Side-chain swaps in an antibody Fv against a DUF1963 protein

A run of acidic residues beside a patch of aromatic rings and alanines poses a double problem for a binder. Carboxylates are costly to take out of water unless they receive charged or hydrogen-bonding partners, while nonpolar surface calls for a close fit in shape. The site considered here, on a DUF1963 domain-containing protein from Novosphingobium chloroacetimidivorans, has both features. All structures and binding outcomes below were predicted computationally rather than measured.

Target sequence: MAIDWQKLPERGSALPFNGDQVLLAVPNRLASGRTDPDFPYELHLARWDDDEGMWATNETDDETDGILWLAAAAPTFWAEIDLPY

Starting Fv: VH: DVQLQESGPSLVKPSQTLSLTCSVTGDSVTNKAWSWIRKFPGNRLEYMGYVRRSGKAIYNPSLKSRISITRDTSKNQYYLDLNSVTTEDTATYYCANRPLNYWGQGTLVTVSA VL: DIVLTQSPATLSVTPGNSVSLSCRASQSVFFYIHWYQQKSHESPRLLIKYASTLESGIPSRFRGRGRGTRFRLSINSVETEDFGMYFCQQSAEEITTFGGGTKLEIK

Predicted structure:
Amino acid sequence: MAIDWQKLPERGSALPFNGDQVLLAVPNRLASGRTDPDFPYELHLARWDDDEGMWATNETDDETDGILWLAAAAPTFWAEIDLPY
Amino acid sequence: DVQLQESGPSLVKPSQTLSLTCSVTGDSVTNKAWSWIRKFPGNRLEYMGYVRRSGKAIYNPSLKSRISITRDTSKNQYYLDLNSVTTEDTATYYCANRPLNYWGQGTLVTVSA
Amino acid sequence: DIVLTQSPATLSVTPGNSVSLSCRASQSVFFYIHWYQQKSHESPRLLIKYASTLESGIPSRFRGRGRGTRFRLSINSVETEDFGMYFCQQSAEEITTFGGGTKLEIK
Repeated sequence: MAIDWQKLPERGSALPFNGDQVLLAVPNRLASGRTDPDFPYELHLARWDDDEGMWATNETDDETDGILWLAAAAPTFWAEIDLPY
Repeated sequence: DVQLQESGPSLVKPSQTLSLTCSVTGDSVTNKAWSWIRKFPGNRLEYMGYVRRSGKAIYNPSLKSRISITRDTSKNQYYLDLNSVTTEDTATYYCANRPLNYWGQGTLVTVSA
Repeated sequence: DIVLTQSPATLSVTPGNSVSLSCRASQSVFFYIHWYQQKSHESPRLLIKYASTLESGIPSRFRGRGRGTRFRLSINSVETEDFGMYFCQQSAEEITTFGGGTKLEIK
């Protein structure tokens, strides 16, 4: 099964912004500002947090030992996650 | 609904620390992320930084060496400390939640000898 | 830093007429633009969030549109209570920035 990648929608209150866990694709930028041609995206499991206006990942920030946050505009694509059954 | 109110001195001397308090009612200070914003003479707004629900503070890089944002859960307050002020720090200071849909009334702080 | 440029700096209008205010970003902010009104001696008031979503309690004569780098706030049939400063704000980055404002004044 291929992941059904979606561009971020025009509205902040619709999916993926309802707080459900989603898969995010964040472009990998080289120091030049260009996307890495070999590894164009980092993938993150995350939730939109309305209070922070950012994405809370399932990962730990190495510097703070807290949640790794992604800026609102960091991901460019998202996908729904189907749980195994 | 959440209500915010700034308090603190209206006049601070250059080189001193500007210290402000934001009193939060209608919610616990631990349930939201909270911001400090200032408006300079001439209507320029600057986002100074915020404190996350975790208590971690995030600062505007232009102020990082001088700014501290903290909170006190028992008093339901959060604080701004701005060190080594100059006359260029004269502004109206606002507290607000992180999405900026709840604002305090603002407090004018003048930095003058 | 993402720079937001608002134009015009001042906009004079007769009540009952409609106006449109511009906000331009130095790089794409997608739809992460918000609009605020600030009247003299008052705090900023959120009008529009995420480019086009009307904040609760804000009159429907306010409309936002745009995506990417160009955004507009429209006010249909301006009322006397609408005069004041208008600011755009981006939340695309963790540290937000504001535009320089547009003063809406009576003609």

HC and LC mark residues of the antibody's heavy and light chains, and residues with neither label belong to the target. Numbering runs sequentially along each chain and follows no antibody scheme.

In the starting model, the HC loops faced the target's acidic stretch from D49 to E52, where HC R53 formed salt bridges with D49 and D51. The LC covered F17, W48, A72 and A73. At each step, a script applied swaps to the parent, meaning the best design so far, and the result was compared with that parent.

Step 1. HC R98H + LC Y50H. HC R98, in CDR-H3, lay against D51 and E52 and hydrogen-bonded to the E52 backbone, while LC Y50, in CDR-L2, rested on W48. The result was a large predicted loss. The variant could not be placed reliably on the target, so its contacts were unknown. Histidine is shorter than arginine and mostly neutral, which probably suited the acidic stretch poorly, although the smaller ring beside W48 may also have mattered.

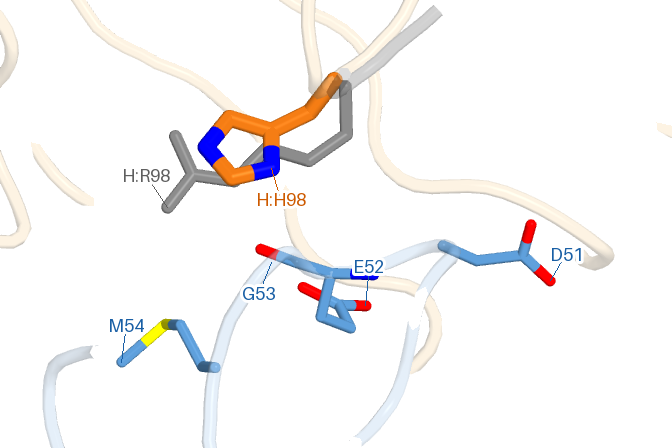
HC R98H, with the old side chain in gray, the new one in orange and target residues D51, E52, G53 and M54 in blue. Only one of the repeated predictions is pictured each time, with dashes for its possible hydrogen bonds; some don't hold up in repeat predictions, and the text doesn't count them.

Step 2. HC R98F + LC Y50E. The arginine on D51 and E52 became aromatic, and the tyrosine on W48 became acidic. A large predicted loss followed, with no dependable model of the complex. Phenylalanine cannot donate a side-chain hydrogen bond, and glutamate offers tryptophan little nonpolar surface, so either swap could have been responsible.

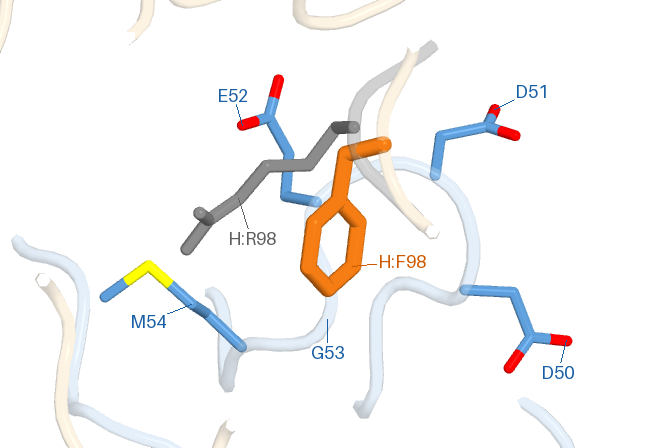
HC R98F beside the target stretch from D50 to M54.

Step 3. HC K56R + HC R98Q. HC K56, in CDR-H2, touched T64, and HC R98 held its place against D51 and E52. This pair gave a large predicted loss and left the binding geometry uncertain. Glutamine can donate hydrogen bonds but lacks arginine's charge and reach, making it a likelier cause than the conservative swap at HC 56, though neither was tested alone.

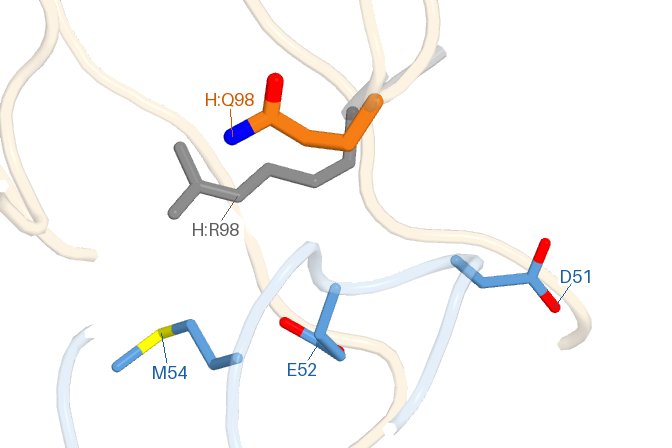
HC R98Q with target residues D51, E52 and M54.

Step 4. HC K32R + LC F31M. HC K32, in CDR-H1, leaned on D51, and LC F31, in CDR-L1, spread across P9, E10 and F17. The swaps brought a predicted gain, and this design became the parent. HC R32 only grazed D51, LC M31 settled against F17, and the framework residue LC R67 lost its packing against E10. These sparser contacts did not explain the gain. A flexible methionine may have fitted more easily than a rigid ring, but the credit could not be divided between the swaps.

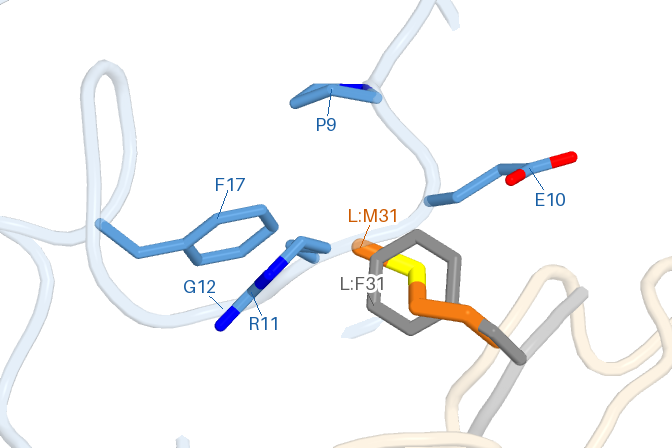
LC F31M among target residues P9, E10, R11 and F17.

Step 5. HC Y50I + LC E93P. Both original residues made only glancing contact, HC Y50 in CDR-H2 with E52 and M54, and LC E93 in CDR-L3 with A71. The predicted loss was large, and no trustworthy placement emerged. Such light contacts hardly accounted for it. Removing the aromatic ring may have disturbed support for nearby loops, or proline may have bent CDR-L3 next to LC A92, whose backbone hydrogen-bonded to those of A72 and A73.

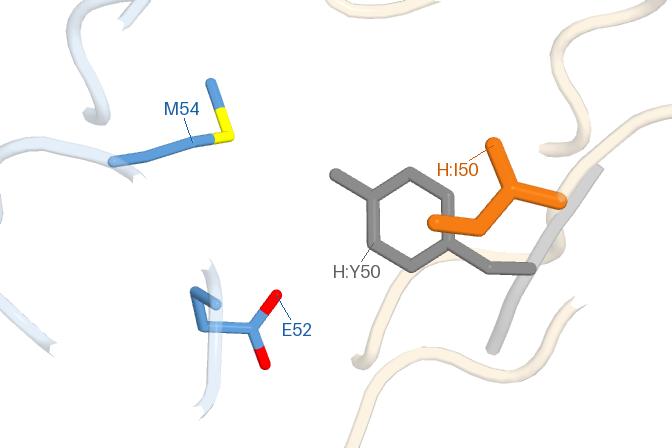
HC Y50I near target residues E52 and M54.

Step 6. LC F30N + LC S91D. LC F30, in CDR-L1, covered A73, and LC S91, in CDR-L3, brushed G53 and A72. Relative to the parent, this was a predicted loss. LC N30 made only faint contact with L8, and LC D91 stayed as marginal as the serine had been. LC M31 picked up P9 and R11, but LC Y32 lost the contacts with F17 and W48 that it had in the parent. Exchanging a ring for an amide, together with adding a charge that had no evident partner, plausibly loosened the fit over the nonpolar patch.

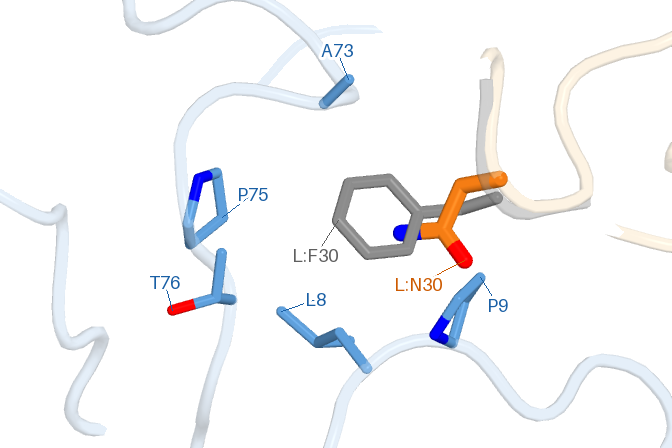
LC F30N with target residues L8, P9, A73 and P75.

Step 7. HC A33K + LC S91H. HC A33, in CDR-H1, hydrogen-bonded to D51 through its backbone, and LC S91 sat just within reach of G53 and A72. The outcome was a large predicted loss, without a credible bound arrangement. Both swaps put bulk where a small residue had been, so crowding was a reasonable explanation. Adding a positive charge near the acidic stretch was evidently not enough to make this pair favorable.

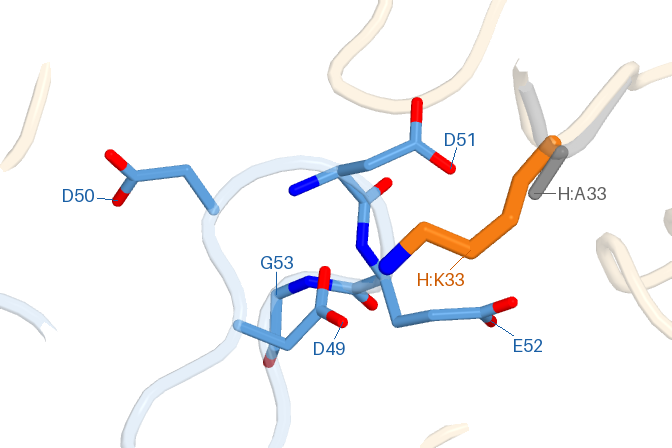
HC A33K laid onto the parent's pose, next to target residues D49 through G53.

Step 8. LC T53D + LC S91D. LC T53, in CDR-L2, lightly touched R11, as LC S91 did G53 and A72. Together the aspartates produced a predicted loss. LC D53 and LC M31 now both lay against R11, while LC D91 gained nothing. Elsewhere, HC R52 no longer packed against E52, nor LC Y32 against W48. The latter contact had also gone in step 6, which pointed to the shared LC S91D swap without proving it responsible. Any attraction between LC D53 and R11 was apparently outweighed.

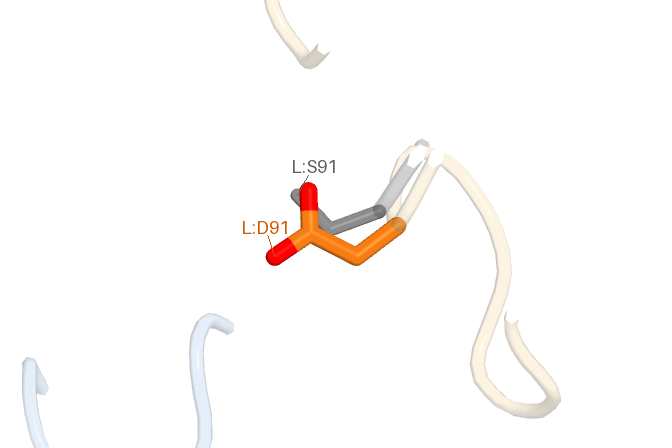
LC S91D, with no target residue near enough to be drawn.

Step 9. HC Y50E + HC R98I. HC Y50 skimmed E52 and M54, and HC R98 contacted D51 and E52, including the E52 backbone. A large predicted loss resulted, and the position of the Fv was left unresolved. The swaps removed a positive charge and added a negative one beside the target's carboxylates, so repulsion and the missing arginine hydrogen bond were both likely contributors.

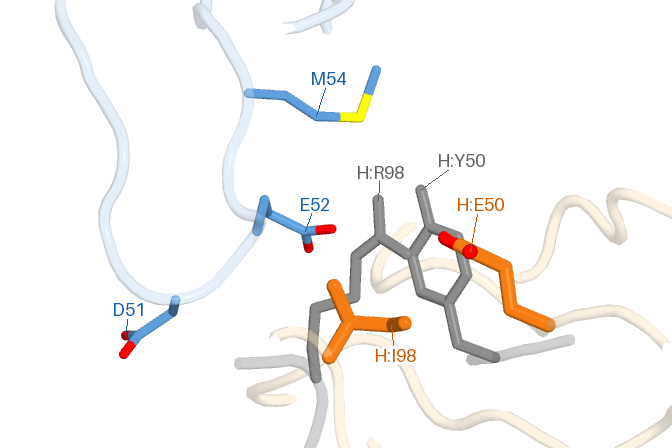
HC Y50E + HC R98I with target residues D51, E52 and M54.

Step 10. HC R52K + LC Y32N. HC R52, in CDR-H2, lay along E52 and W69. LC Y32, in CDR-L1, nestled among F17, W48, A72 and A73 and hydrogen-bonded to the A72 backbone. The variant showed a large predicted loss and yielded no reliable contacts. Asparagine was probably too small to fill the tyrosine's space or reach the same backbone. Lysine kept the charge at HC 52 but gave up the flat guanidinium group, which may have suited W69.

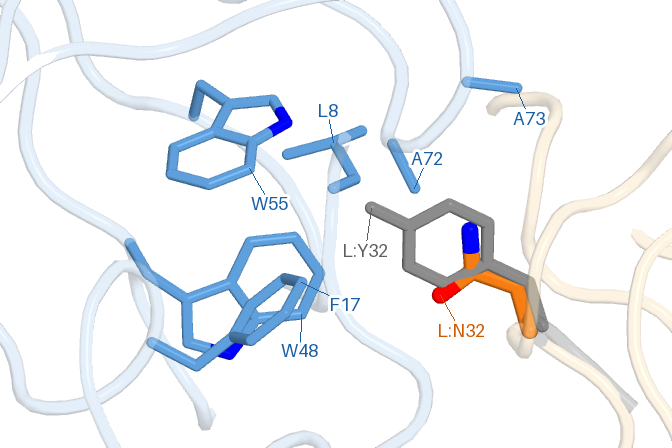
LC Y32N overlaid on the parent's pose, among target residues F17, W48, A72 and A73.

Step 11. HC R52I + LC Y50Q. These swaps replaced the arginine against E52 and W69 and the tyrosine against W48. They led to a large predicted loss, with no convincing fit to the target. A nonpolar side chain had been placed where a carboxylate waited, and a polar one where an aromatic ring did. Either mismatch might have been sufficient.

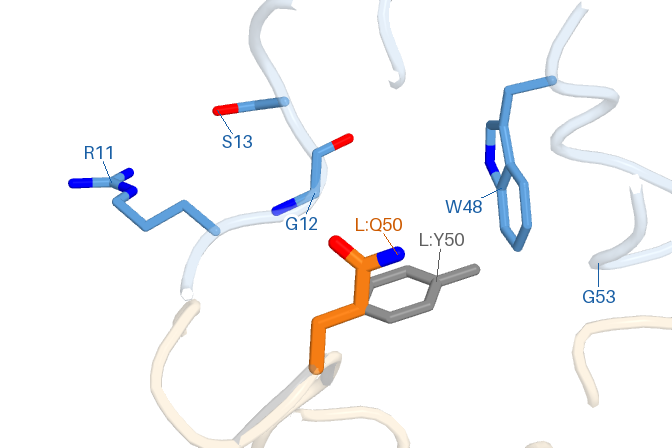
LC Y50Q set onto the parent's pose, with target residues R11, G12, S13 and W48.

Step 12. LC F30L + LC Y32A. In the parent, LC F30 met A73, and LC Y32 spanned F17, W48, A72 and A73. Here the predicted loss was large, and the complex could not be modelled with confidence. Leucine preserved nonpolar character at LC 30, whereas alanine removed both the ring and the hydroxyl at LC 32. Read alongside step 10, this suggested that the tyrosine mattered, although it was never swapped alone.

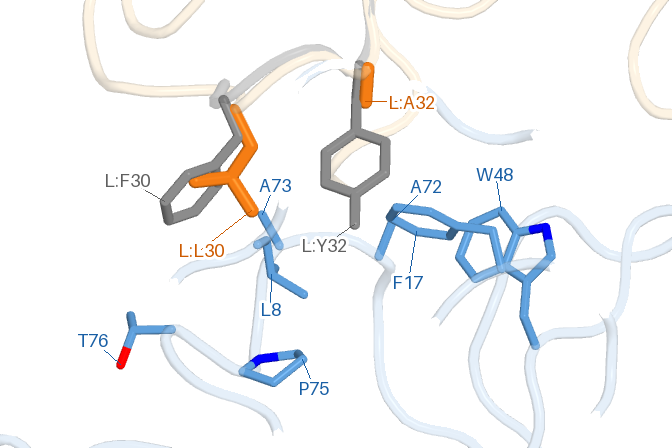
LC F30L + LC Y32A laid onto the parent's pose, facing target residues F17, W48, A72, A73 and P75.

Step 13. HC K56T + LC T53R. HC K56 rested on T64, and LC T53 lay at the fringe of R11. This step ended in a large predicted loss and no well-defined binding mode. An arginine at LC 53 may have repelled or crowded R11, which had accommodated an aspartate in step 8. The shorter, uncharged threonine at HC 56 could also have contributed.

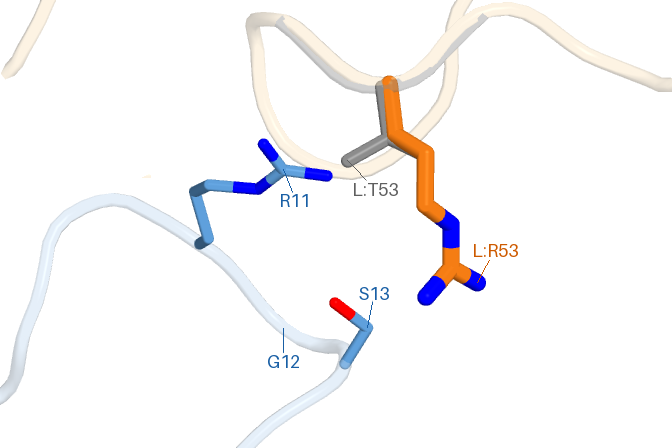
LC T53R overlaid on the parent's pose, beside target residues R11, G12 and S13.

Step 14. HC Y50W + LC E94P. HC Y50 made only slight contact with E52 and M54, and LC E94, in CDR-L3, lay against M54. The outcome was a predicted gain, and both swaps were carried into the new parent. HC W50 hydrogen-bonded to E52 and pressed against M54, while LC P94 kept M54 and added A71. Tryptophan's larger ring system and NH donor appeared to suit a spot where a carboxylate adjoins a methionine. Proline removed a negative charge near an acidic surface and may have steadied the loop. Their separate contributions remained unknown.

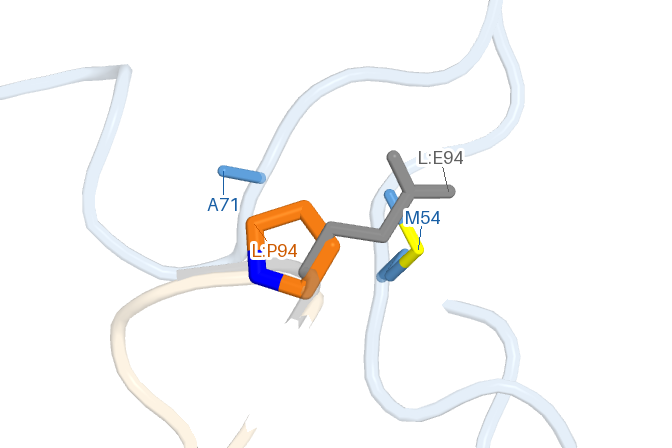
LC E94P with target residues M54 and A71.

Step 15. LC Y50F + LC P94R. LC Y50 sat against W48, and LC P94 against M54 and A71. A predicted loss left the parent in place. LC F50 still met W48, but LC R94 touched only M54, and HC W50 lost its packing on that methionine. The changes clustered around M54 and A71, suggesting that removing the proline was the larger problem, though a role for the tyrosine hydroxyl could not be excluded.

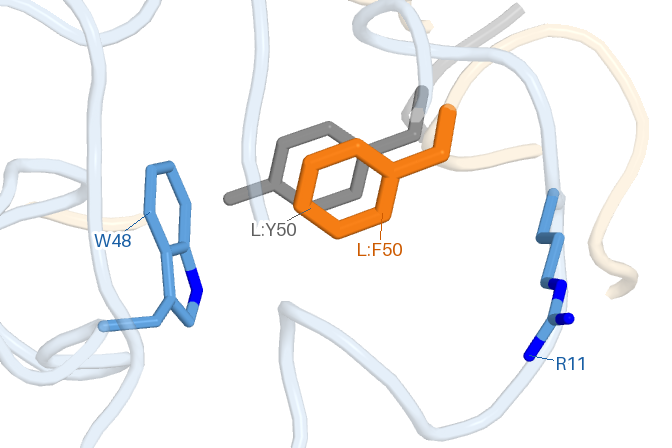
LC Y50F near target residues R11 and W48.

The best design overall was the one from step 14, carrying HC K32R + HC Y50W + LC F31M + LC E94P. It represented a large predicted gain over the starting Fv, and its interface was modelled with moderate confidence.

Final Fv: VH: DVQLQESGPSLVKPSQTLSLTCSVTGDSVTNRAWSWIRKFPGNRLEYMGWVRRSGKAIYNPSLKSRISITRDTSKNQYYLDLNSVTTEDTATYYCANRPLNYWGQGTLVTVSA VL: DIVLTQSPATLSVTPGNSVSLSCRASQSVFMYIHWYQQKSHESPRLLIKYASTLESGIPSRFRGRGRGTRFRLSINSVETEDFGMYFCQQSAEPITTFGGGTKLEIK

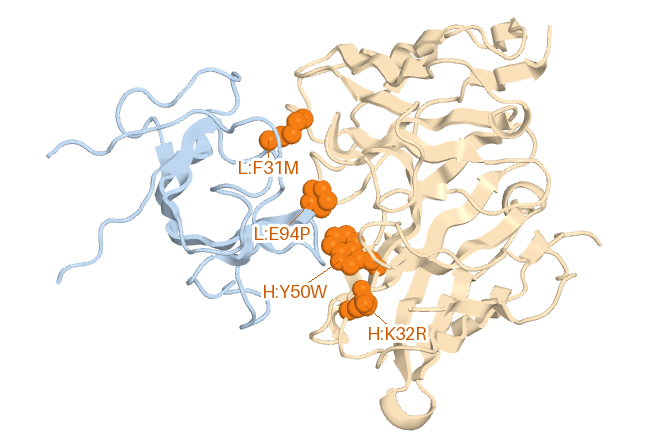
The whole final complex, with the target in pale blue, the Fv in pale orange and the side chains that differ from the start as orange spheres.

Because swaps always came in pairs, the preferences at single positions are inferences. Along the acidic stretch, the predictions favored long, positively charged hydrogen-bond donors: HC R98 on D51 and E52, and HC R52, which lay on W69 and formed a salt bridge with E52 in the final model. HC R53 paired with D49 and D51 but was never varied. The favored design also kept a small residue at HC 33, whose backbone bonded to D51, and used tryptophan at HC 50 to reach both E52 and M54.

Over the nonpolar patch, the predictions favored tyrosine at LC 32, aromatic rings at LC 30 and LC 50, methionine at LC 31 against F17, and proline at LC 94 against M54 and A71, with the LC A92 backbone bonded to A72 and A73. They disfavored designs that replaced HC R98 or HC R52, removed the rings at HC 50, LC 30, LC 32 or LC 50, added bulk or charge at HC 33 or LC 91, put proline at LC 93, or placed arginine at LC 53 opposite the target's R11.